# Tuning a Minibinder Against an Archaeal PIN Domain Protein

The target is a PIN domain protein from Archaea: MPSGNTKFLLDTYAWIEYFRGSSKGEIVNDLIDSEIIYTSIISIAELSDKYYRENLSEEWQDRYRFIVSESYIIQLSMEIAQRSGTRKWKLREENEDIGLADAMIIETAIQKKLTLVSGDPHFENLDNLLFLK

The starting binder is: DEELIEAVMLEIKRLRALFKEAVEAGDKEAAEEYYRQFLALRERYGGTLFTEDTFDVDAERFRKIAAQ

Predicted starting complex, target first:
Amino acid sequence: MPSGNTKFLLDTYAWIEYFRGSSKGEIVNDLIDSEIIYTSIISIAELSDKYYRENLSEEWQDRYRFIVSESYIIQLSMEIAQRSGTRKWKLREENEDIGLADAMIIETAIQKKLTLVSGDPHFENLDNLLFLK
Amino acid sequence: DEELIEAVMLEIKRLRALFKEAVEAGDKEAAEEYYRQFLALRERYGGTLFTEDTFDVDAERFRKIAAQ
Repeated sequence: MPSGNTKFLLDTYAWIEYFRGSSKGEIVNDLIDSEIIYTSIISIAELSDKYYRENLSEEWQDRYRFIVSESYIIQLSMEIAQRSGTRKWKLREENEDIGLADAMIIETAIQKKLTLVSGDPHFENLDNLLFLK
Repeated sequence: DEELIEAVMLEIKRLRALFKEAVEAGDKEAAEEYYRQFLALRERYGGTLFTEDTFDVDAERFRKIAAQ
């Protein structure tokens, strides 16, 4: 009998918690161990930016290898890109701090029918979210 | 092919869970069989559907379990 096909998109927040080894990161580890995991190409860009700023470039290479090995990387398609601006401004009706990168990741989750995994408070009211608390 | 990639990802996770159970039970023959099945997936799908880095990461996860 086919099992439920819940598939998860880990956002940048979720990956940071995973590599930090926090209690939220333990939840992410359980998902990586047992579930189908996706990552947006946008999160790769955000993580590379973050770890360079933090002087963790060597650690980033190992972490990057892990992400691309243990998840399926979703590219920024024309369809996602052309809708992300509208997505951002719709989301900003509820929360003015939502940025374009966030909107691209959320639009990816919507179009690919993935459950977004995040602990970002800006996302707490999204549909189809596994909120890390 | 996303469907095949997903199926192989799930099979690797299944094998790792069975391997862990076998190691915890001291069942060396079962553990060796599950690891052999992982290596068969690597032989069949490595360098085509998946990079060798994918299987290197997964192999390390098996080794960490065995190091108990």

However plausible they look, all structures and binding effects described here are computed predictions, not measurements.

## 1. E2R and L10Y

The starting binder is our first template. On its helix 1, Glu2 rests against target Tyr72, and Leu10 against target Ile36. With E2R and L10Y, the binder is predicted to bind about as tightly as the template.

Arg2 keeps the Tyr72 contact and adds packing and a hydrogen bond with target Tyr38, but sits near the like charge of target Lys112. Tyr10 still meets Ile36, while binder Glu6 leaves it and binder Arg61 loses its salt bridge to target Glu70. Gains and losses may cancel, and the template stays.

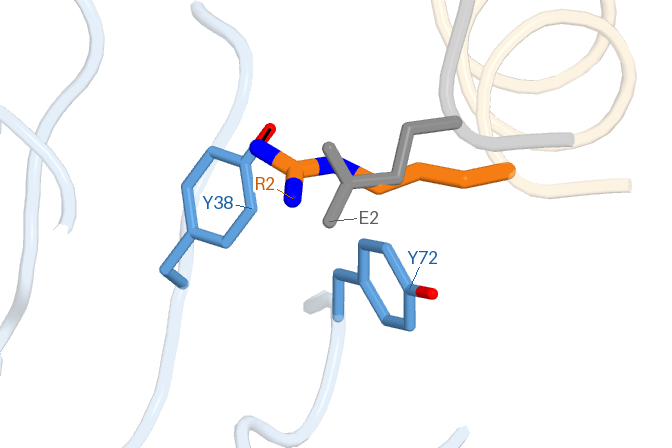
E2R beside target Tyr38 and Tyr72, with the old side chain gray, the new one orange and target residues blue. In every panel, a dashed line is a polar contact in that particular model; the discussion ignores those that don't recur across predictions.

## 2. E2V and R16Q

This mutant replaces two helix 1 residues: Glu2, which lies against target Tyr72, and Arg16, which forms a salt bridge with target Asp33. In the E2V and R16Q variant, the predicted hold on the target is weaker.

No reliable bound structure emerges. Neutral glutamine cannot keep the salt bridge, which may contribute, but the two mutations cannot be judged separately. Both are dropped.

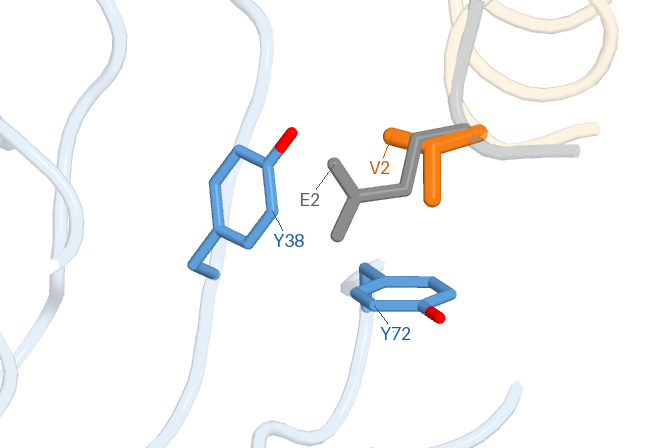
E2V overlaid on the template's pose, near target Tyr38 and Tyr72.

## 3. E2R and D53E

The binder is altered by E2R, next to target Tyr72, and by D53E on helix 3, where Asp53 packs and pairs with target Arg65 and hydrogen-bonds through its backbone to target Ser69. Its modelled grip is thereby tightened.

Arg2 again gains packing and a hydrogen bond with target Tyr38, despite the nearby positive charge of target Lys7. Glu53 retains Arg65 but loses the Ser69 bond. The longer acid may suit the salt bridge better, though neither mutation is tested alone. This mutant becomes the template.

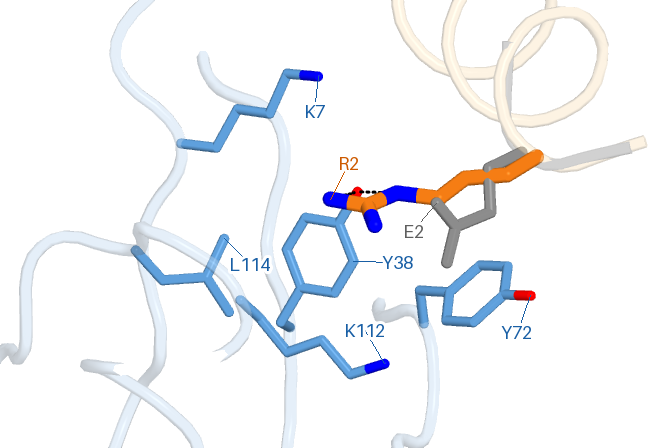
E2R among target Lys7, Tyr38, Tyr72, Lys112 and Leu114.

## 4. Q37E and T54F

Binder Gln37, on helix 2, has no lasting contact with the target, while Thr54, on helix 3, leans on target Ser69. With Q37E and T54F, the binder is expected to bind far more loosely.

The mutant cannot be placed on the target with confidence. A bulky ring may fit poorly where threonine sat, although the added negative charge could also matter. We keep the template.

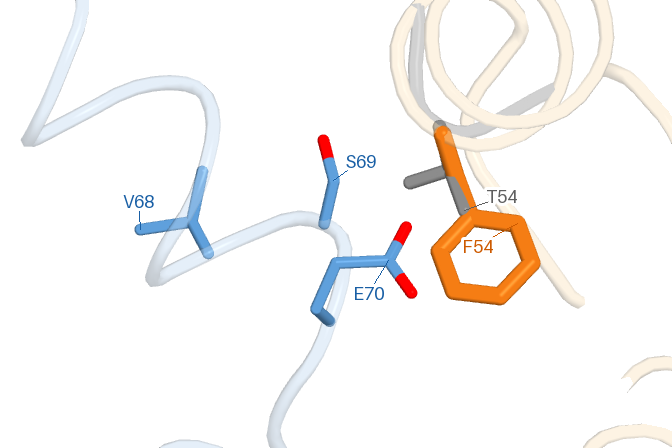
T54F overlaid on the template's pose, near target Val68, Ser69 and Glu70.

## 5. I5M and V57A

Binder Ile5, on helix 1, touches target Tyr72, and Val57, on helix 3, sits against target Phe66, Ser69 and Glu70. In the I5M and V57A variant, the computed hold is much weaker.

Nonpolar packing residues change on both helices at once, but without a trustworthy pose there are no contacts to explain the loss. The pair is set aside.

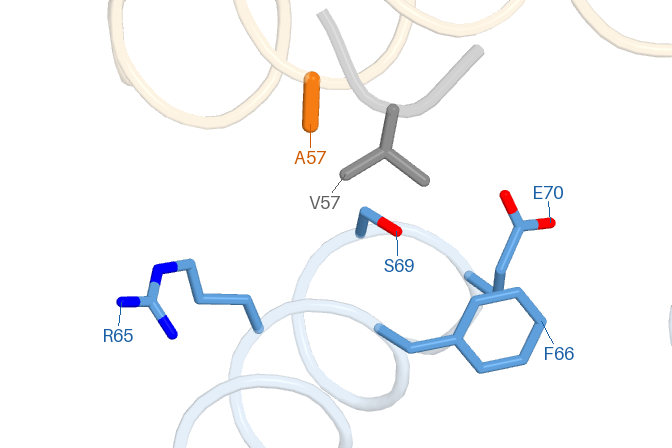
V57A with target Arg65, Phe66, Ser69 and Glu70.

## 6. T54F and D58N

Helix 3 of the binder is altered by T54F and D58N. Thr54 contacts target Ser69, and Asp58 lies near the like charge of target Glu70. The predicted grip loosens.

Phe54 now meets target Val68, and Asn58 meets Ser69. On helix 1, some contacts are gained, but Glu6 loses its salt bridge to target Lys7 and Arg2 its packing against target Tyr38. Accommodating the ring may disturb the rest of the interface. The template stands.

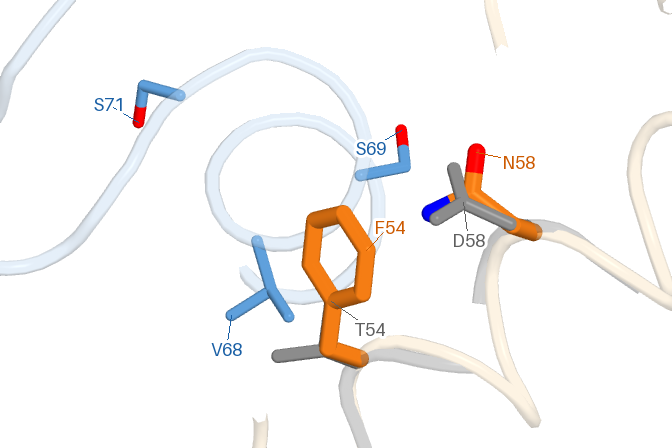
T54F and D58N near target Val68, Ser69 and Ser71, with the old binder overlaid on the new pose.

## 7. R16K and V57A

In the template, Arg16 only grazes target Asp33, while Val57 contacts target Phe66, Ser69 and Glu70. With R16K and V57A, the binder is predicted to bind more tightly.

The pose shifts. Lys16 forms a salt bridge with target Glu70 and hydrogen-bonds to both the backbone and side chain of target Ser69. Ala57 nestles against target Arg65, Val68 and Ser69, and binder Met9 gains target Ile36 and Tyr72. Since V57A fared badly alongside I5M, its value probably depends on context: the smaller residue may permit a seating that lysine secures. Both mutations enter the template.

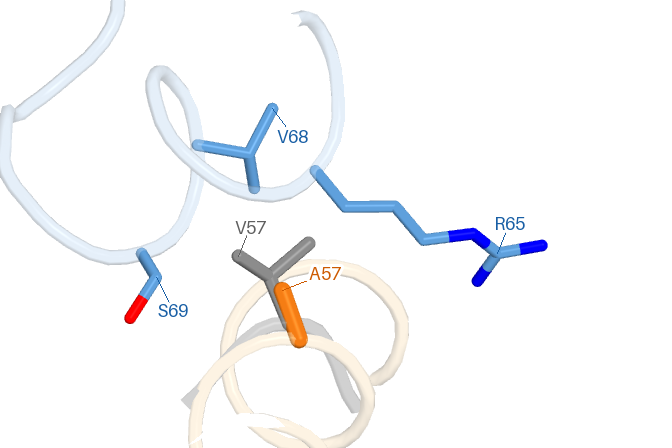
V57A near target Arg65, Val68 and Ser69, with the old binder overlaid on the new pose.

## 8. M9L and T54F

Binder Met9, on helix 1, spans target Ile36, Ser71 and Tyr72, while Thr54 now just brushes target Val68. In the M9L and T54F variant, the modelled hold is weaker.

Phe54 packs against Val68, but Leu9 scarcely reaches Ile36 and Tyr72, and hydrogen bonds to the side chain of target Ser69 disappear. Branched leucine may lack methionine's reach. However, every mutant containing Phe54 has lost ground, so either mutation could be responsible. Neither is kept.

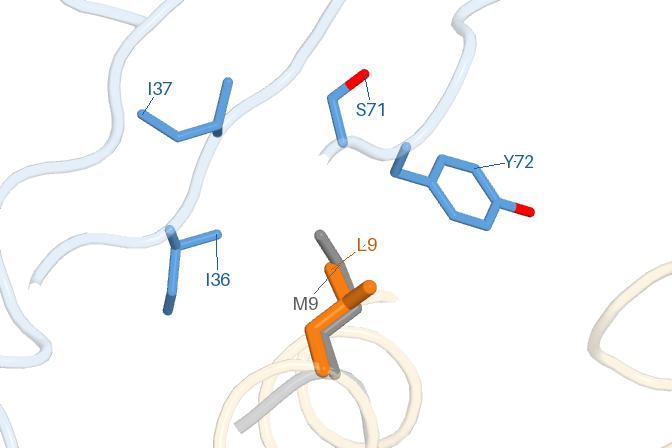
M9L with target Ile36, Ile37, Ser71 and Tyr72.

## 9. E53Y and E60D

The binder is altered by E53Y and E60D, both on helix 3. Glu53 now packs against target Tyr64 and hydrogen-bonds to it, while Glu60 packs and forms a salt bridge with target Arg65, close to target Asp62. The predicted grip loosens sharply.

Tyr53 touches target Tyr64 and Val68 without the hydrogen bond. Asp60 keeps the salt bridge but loses the packing. Glutamate's combination of length and polarity may matter at either site. The template is retained.

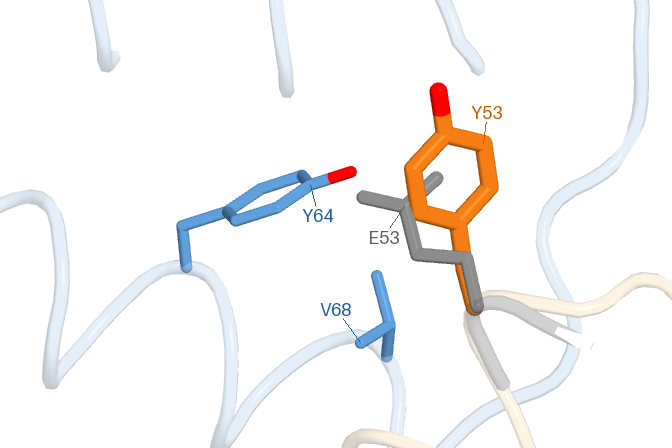
E53Y beside target Tyr64 and Val68.

## 10. L10F

Binder Leu10 lies against target Ile36. With L10F, the binder is expected to bind much as the template does.

Phe10 makes only glancing contact with Ile36, while binder Lys13 gains a hydrogen bond to the backbone of target Glu35. As with tyrosine earlier, a ring seems tolerated here without offering an advantage. Leucine stays.

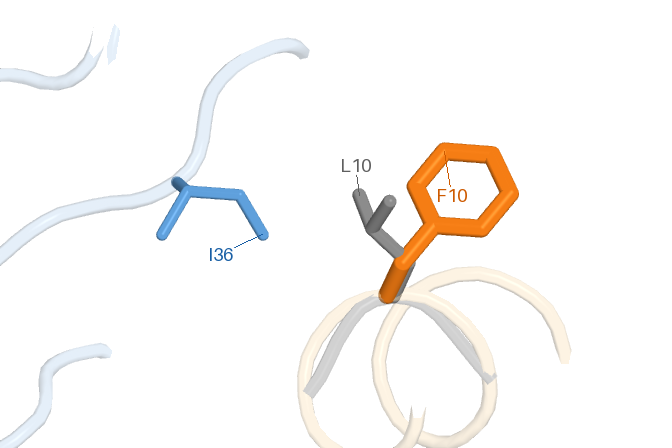
L10F beside target Ile36.

## 11. E6S and E60K

Binder Glu6 fits against target Lys7, Ile36 and Tyr38, with a salt bridge to the lysine and a hydrogen bond to the tyrosine. Binder Glu60 pairs with target Arg65. In the E6S and E60K variant, the computed hold is far weaker.

No dependable pose is found. Serine is short and neutral, and lysine would face a positive arginine, so the loss of both salt bridges is a likely cause. The mutant is discarded.

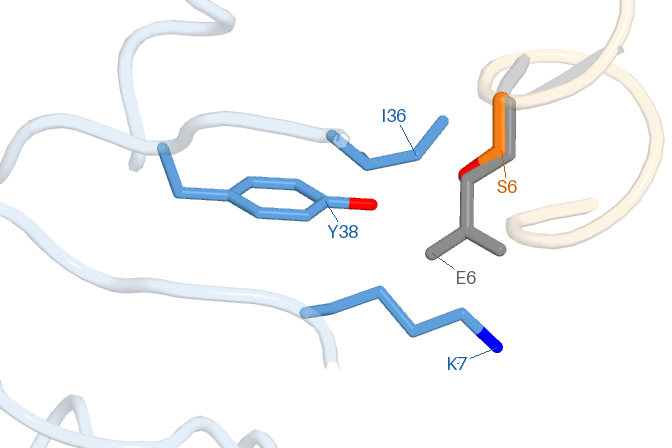
E6S overlaid on the template's pose, near target Lys7, Ile36 and Tyr38.

## 12. R2E and E60F

The binder is altered by R2E and E60F. Its Arg2 currently hydrogen-bonds to the backbone of target Lys112, and its Glu60 pairs with target Arg65. The modelled grip is greatly loosened.

The bound arrangement is uncertain. Glutamate cannot donate arginine's hydrogen bond, and phenylalanine cannot form a salt bridge. Because the starting binder docked with Glu2, suspicion leans toward position 60, although the pose has since shifted. The template stays.

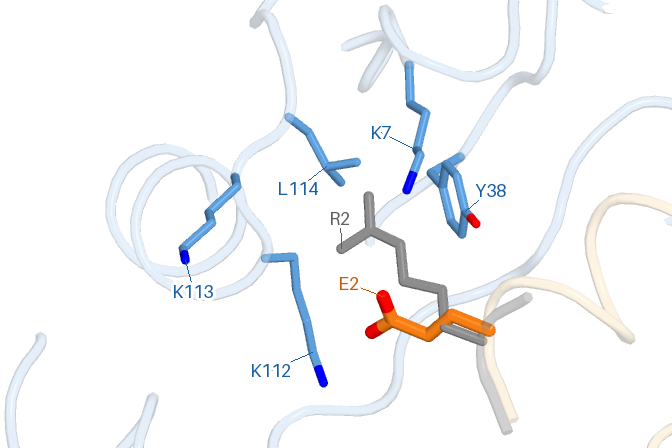
R2E among target Lys7, Tyr38, Lys112, Lys113 and Leu114.

## 13. F50L

Phe50, in a binder loop, rests on target Tyr72. With F50L, the binder is predicted to bind more loosely.

Leu50 still touches Tyr72, but binder Met9 loses target Ile36 and Ser71, and Ala57 loses target Arg65. The larger, flat ring may help seat both contacting helices. Phenylalanine is kept.

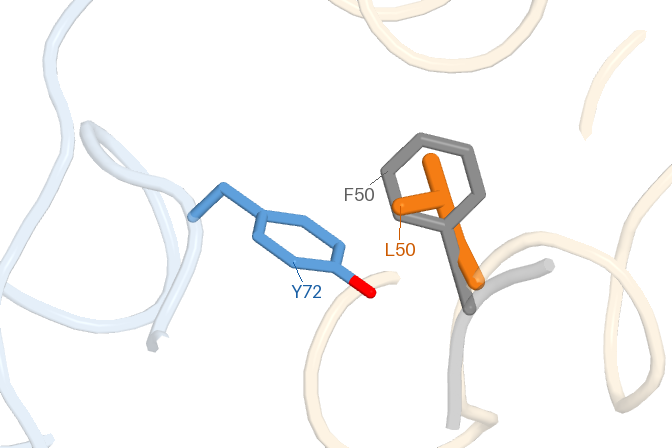
F50L beside target Tyr72.

## 14. A57G

Binder Ala57 tucks against target Arg65, Val68 and Ser69. In the A57G variant, the expected hold is weaker.

Gly57 hardly meets Arg65 and Ser69, and binder Lys16 and Asp58 lose their hydrogen bonds to Ser69. Alanine's methyl group probably fills a small space, and glycine may also destabilize the helix. Alanine remains.

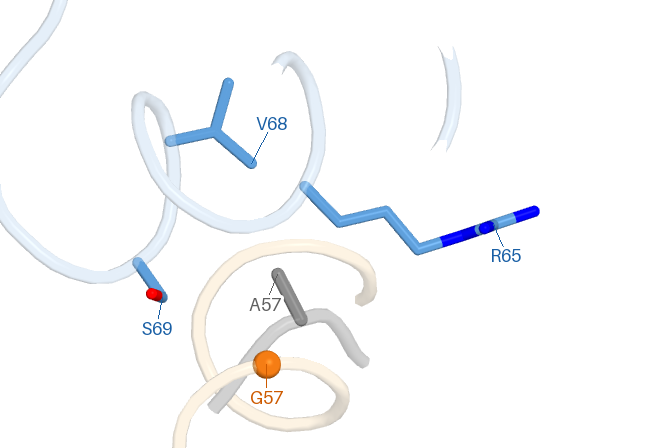
A57G with target Arg65, Val68 and Ser69.

## 15. E6W and K13N

Helix 1 of the binder is altered by E6W and K13N. Glu6 engages target Lys7, Ile36 and Tyr38, and Lys13 hydrogen-bonds to the backbone of target Ile32. The predicted grip becomes much looser.

The mutant has no convincing placement. Tryptophan brings bulk without charge, and asparagine may be too short to reach the backbone, so either could do the damage. Neither is adopted.

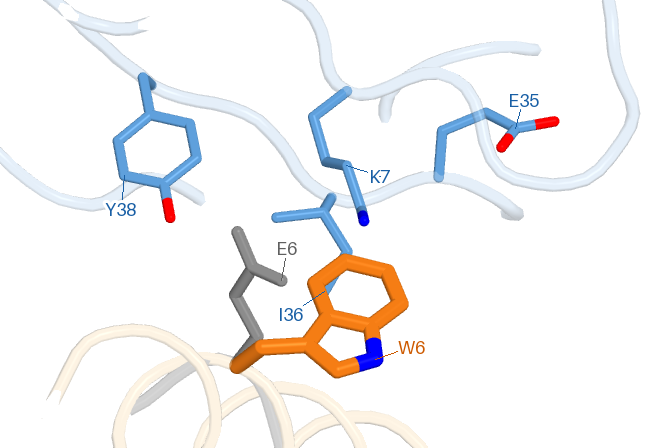
E6W overlaid on the template's pose, near target Lys7, Glu35, Ile36 and Tyr38.

## 16. K13R

Here only binder Lys13 changes, the hydrogen-bond donor to the backbone of target Ile32. With K13R, the binder is computed to bind far more loosely.

No reliable structure shows why. Since the positive charge is preserved, the site may need lysine's compact amino group rather than arginine's broad, flat tip. The template keeps lysine.

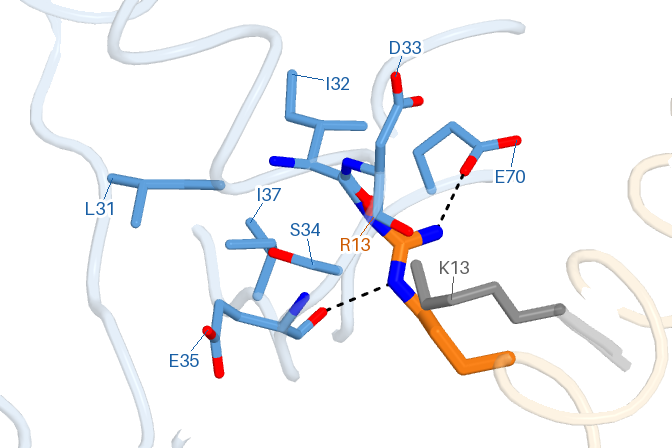
K13R with nearby target residues, including Ile32, Asp33, Glu35 and Glu70.

## 17. D58N

Binder Asp58 hydrogen-bonds to the side chain of target Ser69. In the D58N variant, the predicted hold is stronger.

Asn58 packs against Ser69 and bonds to its backbone. Binder Lys13 gains a bond to the backbone of target Glu35, while Lys16 loses its bond to the Ser69 side chain. Unlike aspartate, the amide can donate a hydrogen bond, which may explain the gain. This casts further suspicion on T54F in mutant 6, though the template differed there. D58N is carried forward.

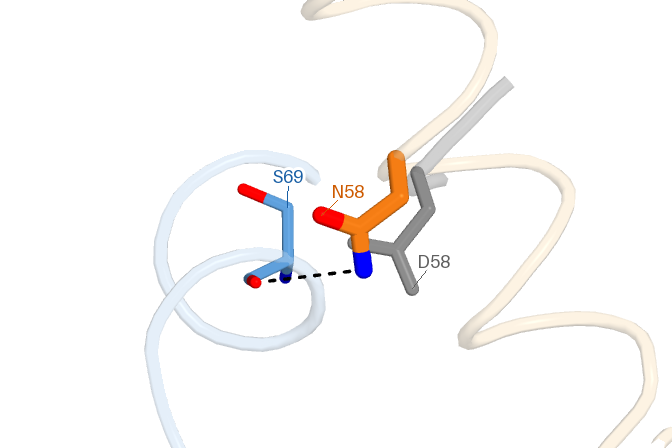
D58N beside target Ser69.

## 18. I5M and Q37M

The binder is altered by I5M, where Ile5 meets target Tyr72, and by Q37M, where Gln37 has no stable target partner. Its modelled grip stays about as it was.

Met5 reaches target Tyr38 as well as Tyr72, with no evident benefit, and Met37 remains unengaged. Methionine thus appears acceptable at position 5 in this setting, but the template is unchanged.

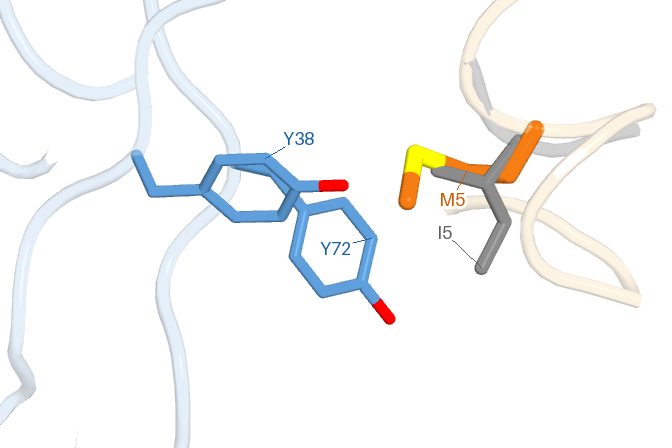
I5M beside target Tyr38 and Tyr72.

## 19. K20R

Binder Lys20, on helix 1, makes no persistent contact with the target. With K20R, the binder is expected to bind about like the template.

Arg20 finds no partner either, probably why a swap so costly at position 13 matters little here. Lysine stays.

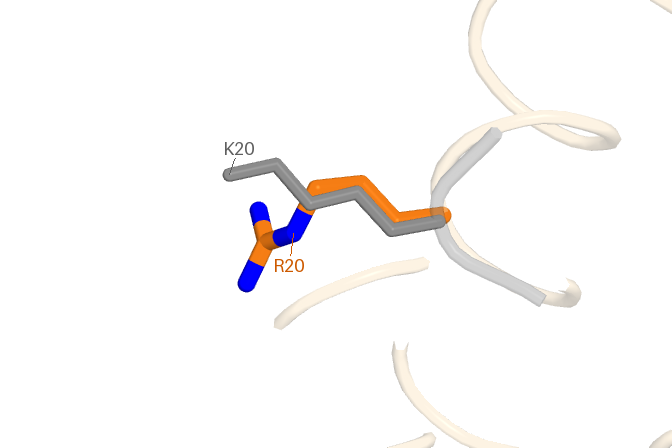
K20R, with no target residue close enough to be drawn.

## What the predictions favor

The best design is mutant 17, which carries E2R, R16K, D53E, V57A and D58N and is predicted to bind far more tightly than the starting binder: DRELIEAVMLEIKRLKALFKEAVEAGDKEAAEEYYRQFLALRERYGGTLFTEETFDANAERFRKIAAQ

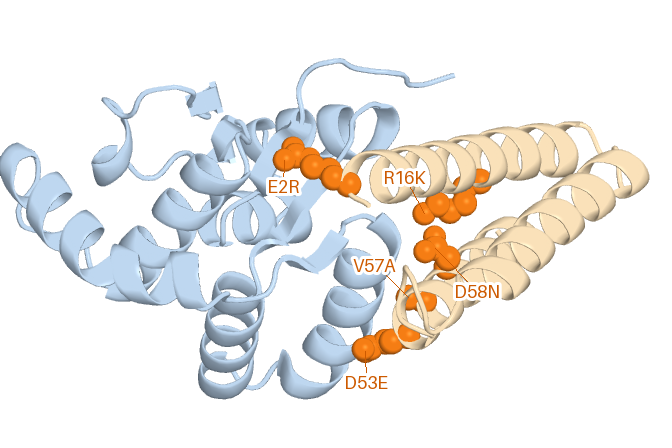
The final complex, with the target pale blue, the binder pale orange and side chains that differ from the start as orange spheres.

On binder helix 1, the predictions favor glutamate at 6 for target Lys7 and Tyr38, and lysines at 13 and 16 for the target backbone and Glu70. Binder Ile5, Met9 and Leu10, together with an aromatic ring at loop position 50, cover the patch around target Ile36 and Tyr72. Binder Arg2 reaches the backbone of target Lys112, though its own contribution is uncertain.

On helix 3, they favor glutamates at 53 and 60 for target Tyr64 and Arg65, a small alanine at 57, and a neutral amide at 58 for target Ser69.

They argue directly against arginine at 13, leucine at 50 and glycine at 57. Paired mutations also warn against phenylalanine at 54 and against replacing the glutamates at 6 and 60. The changes tried at binder positions 10 and 20 bring no predicted gain.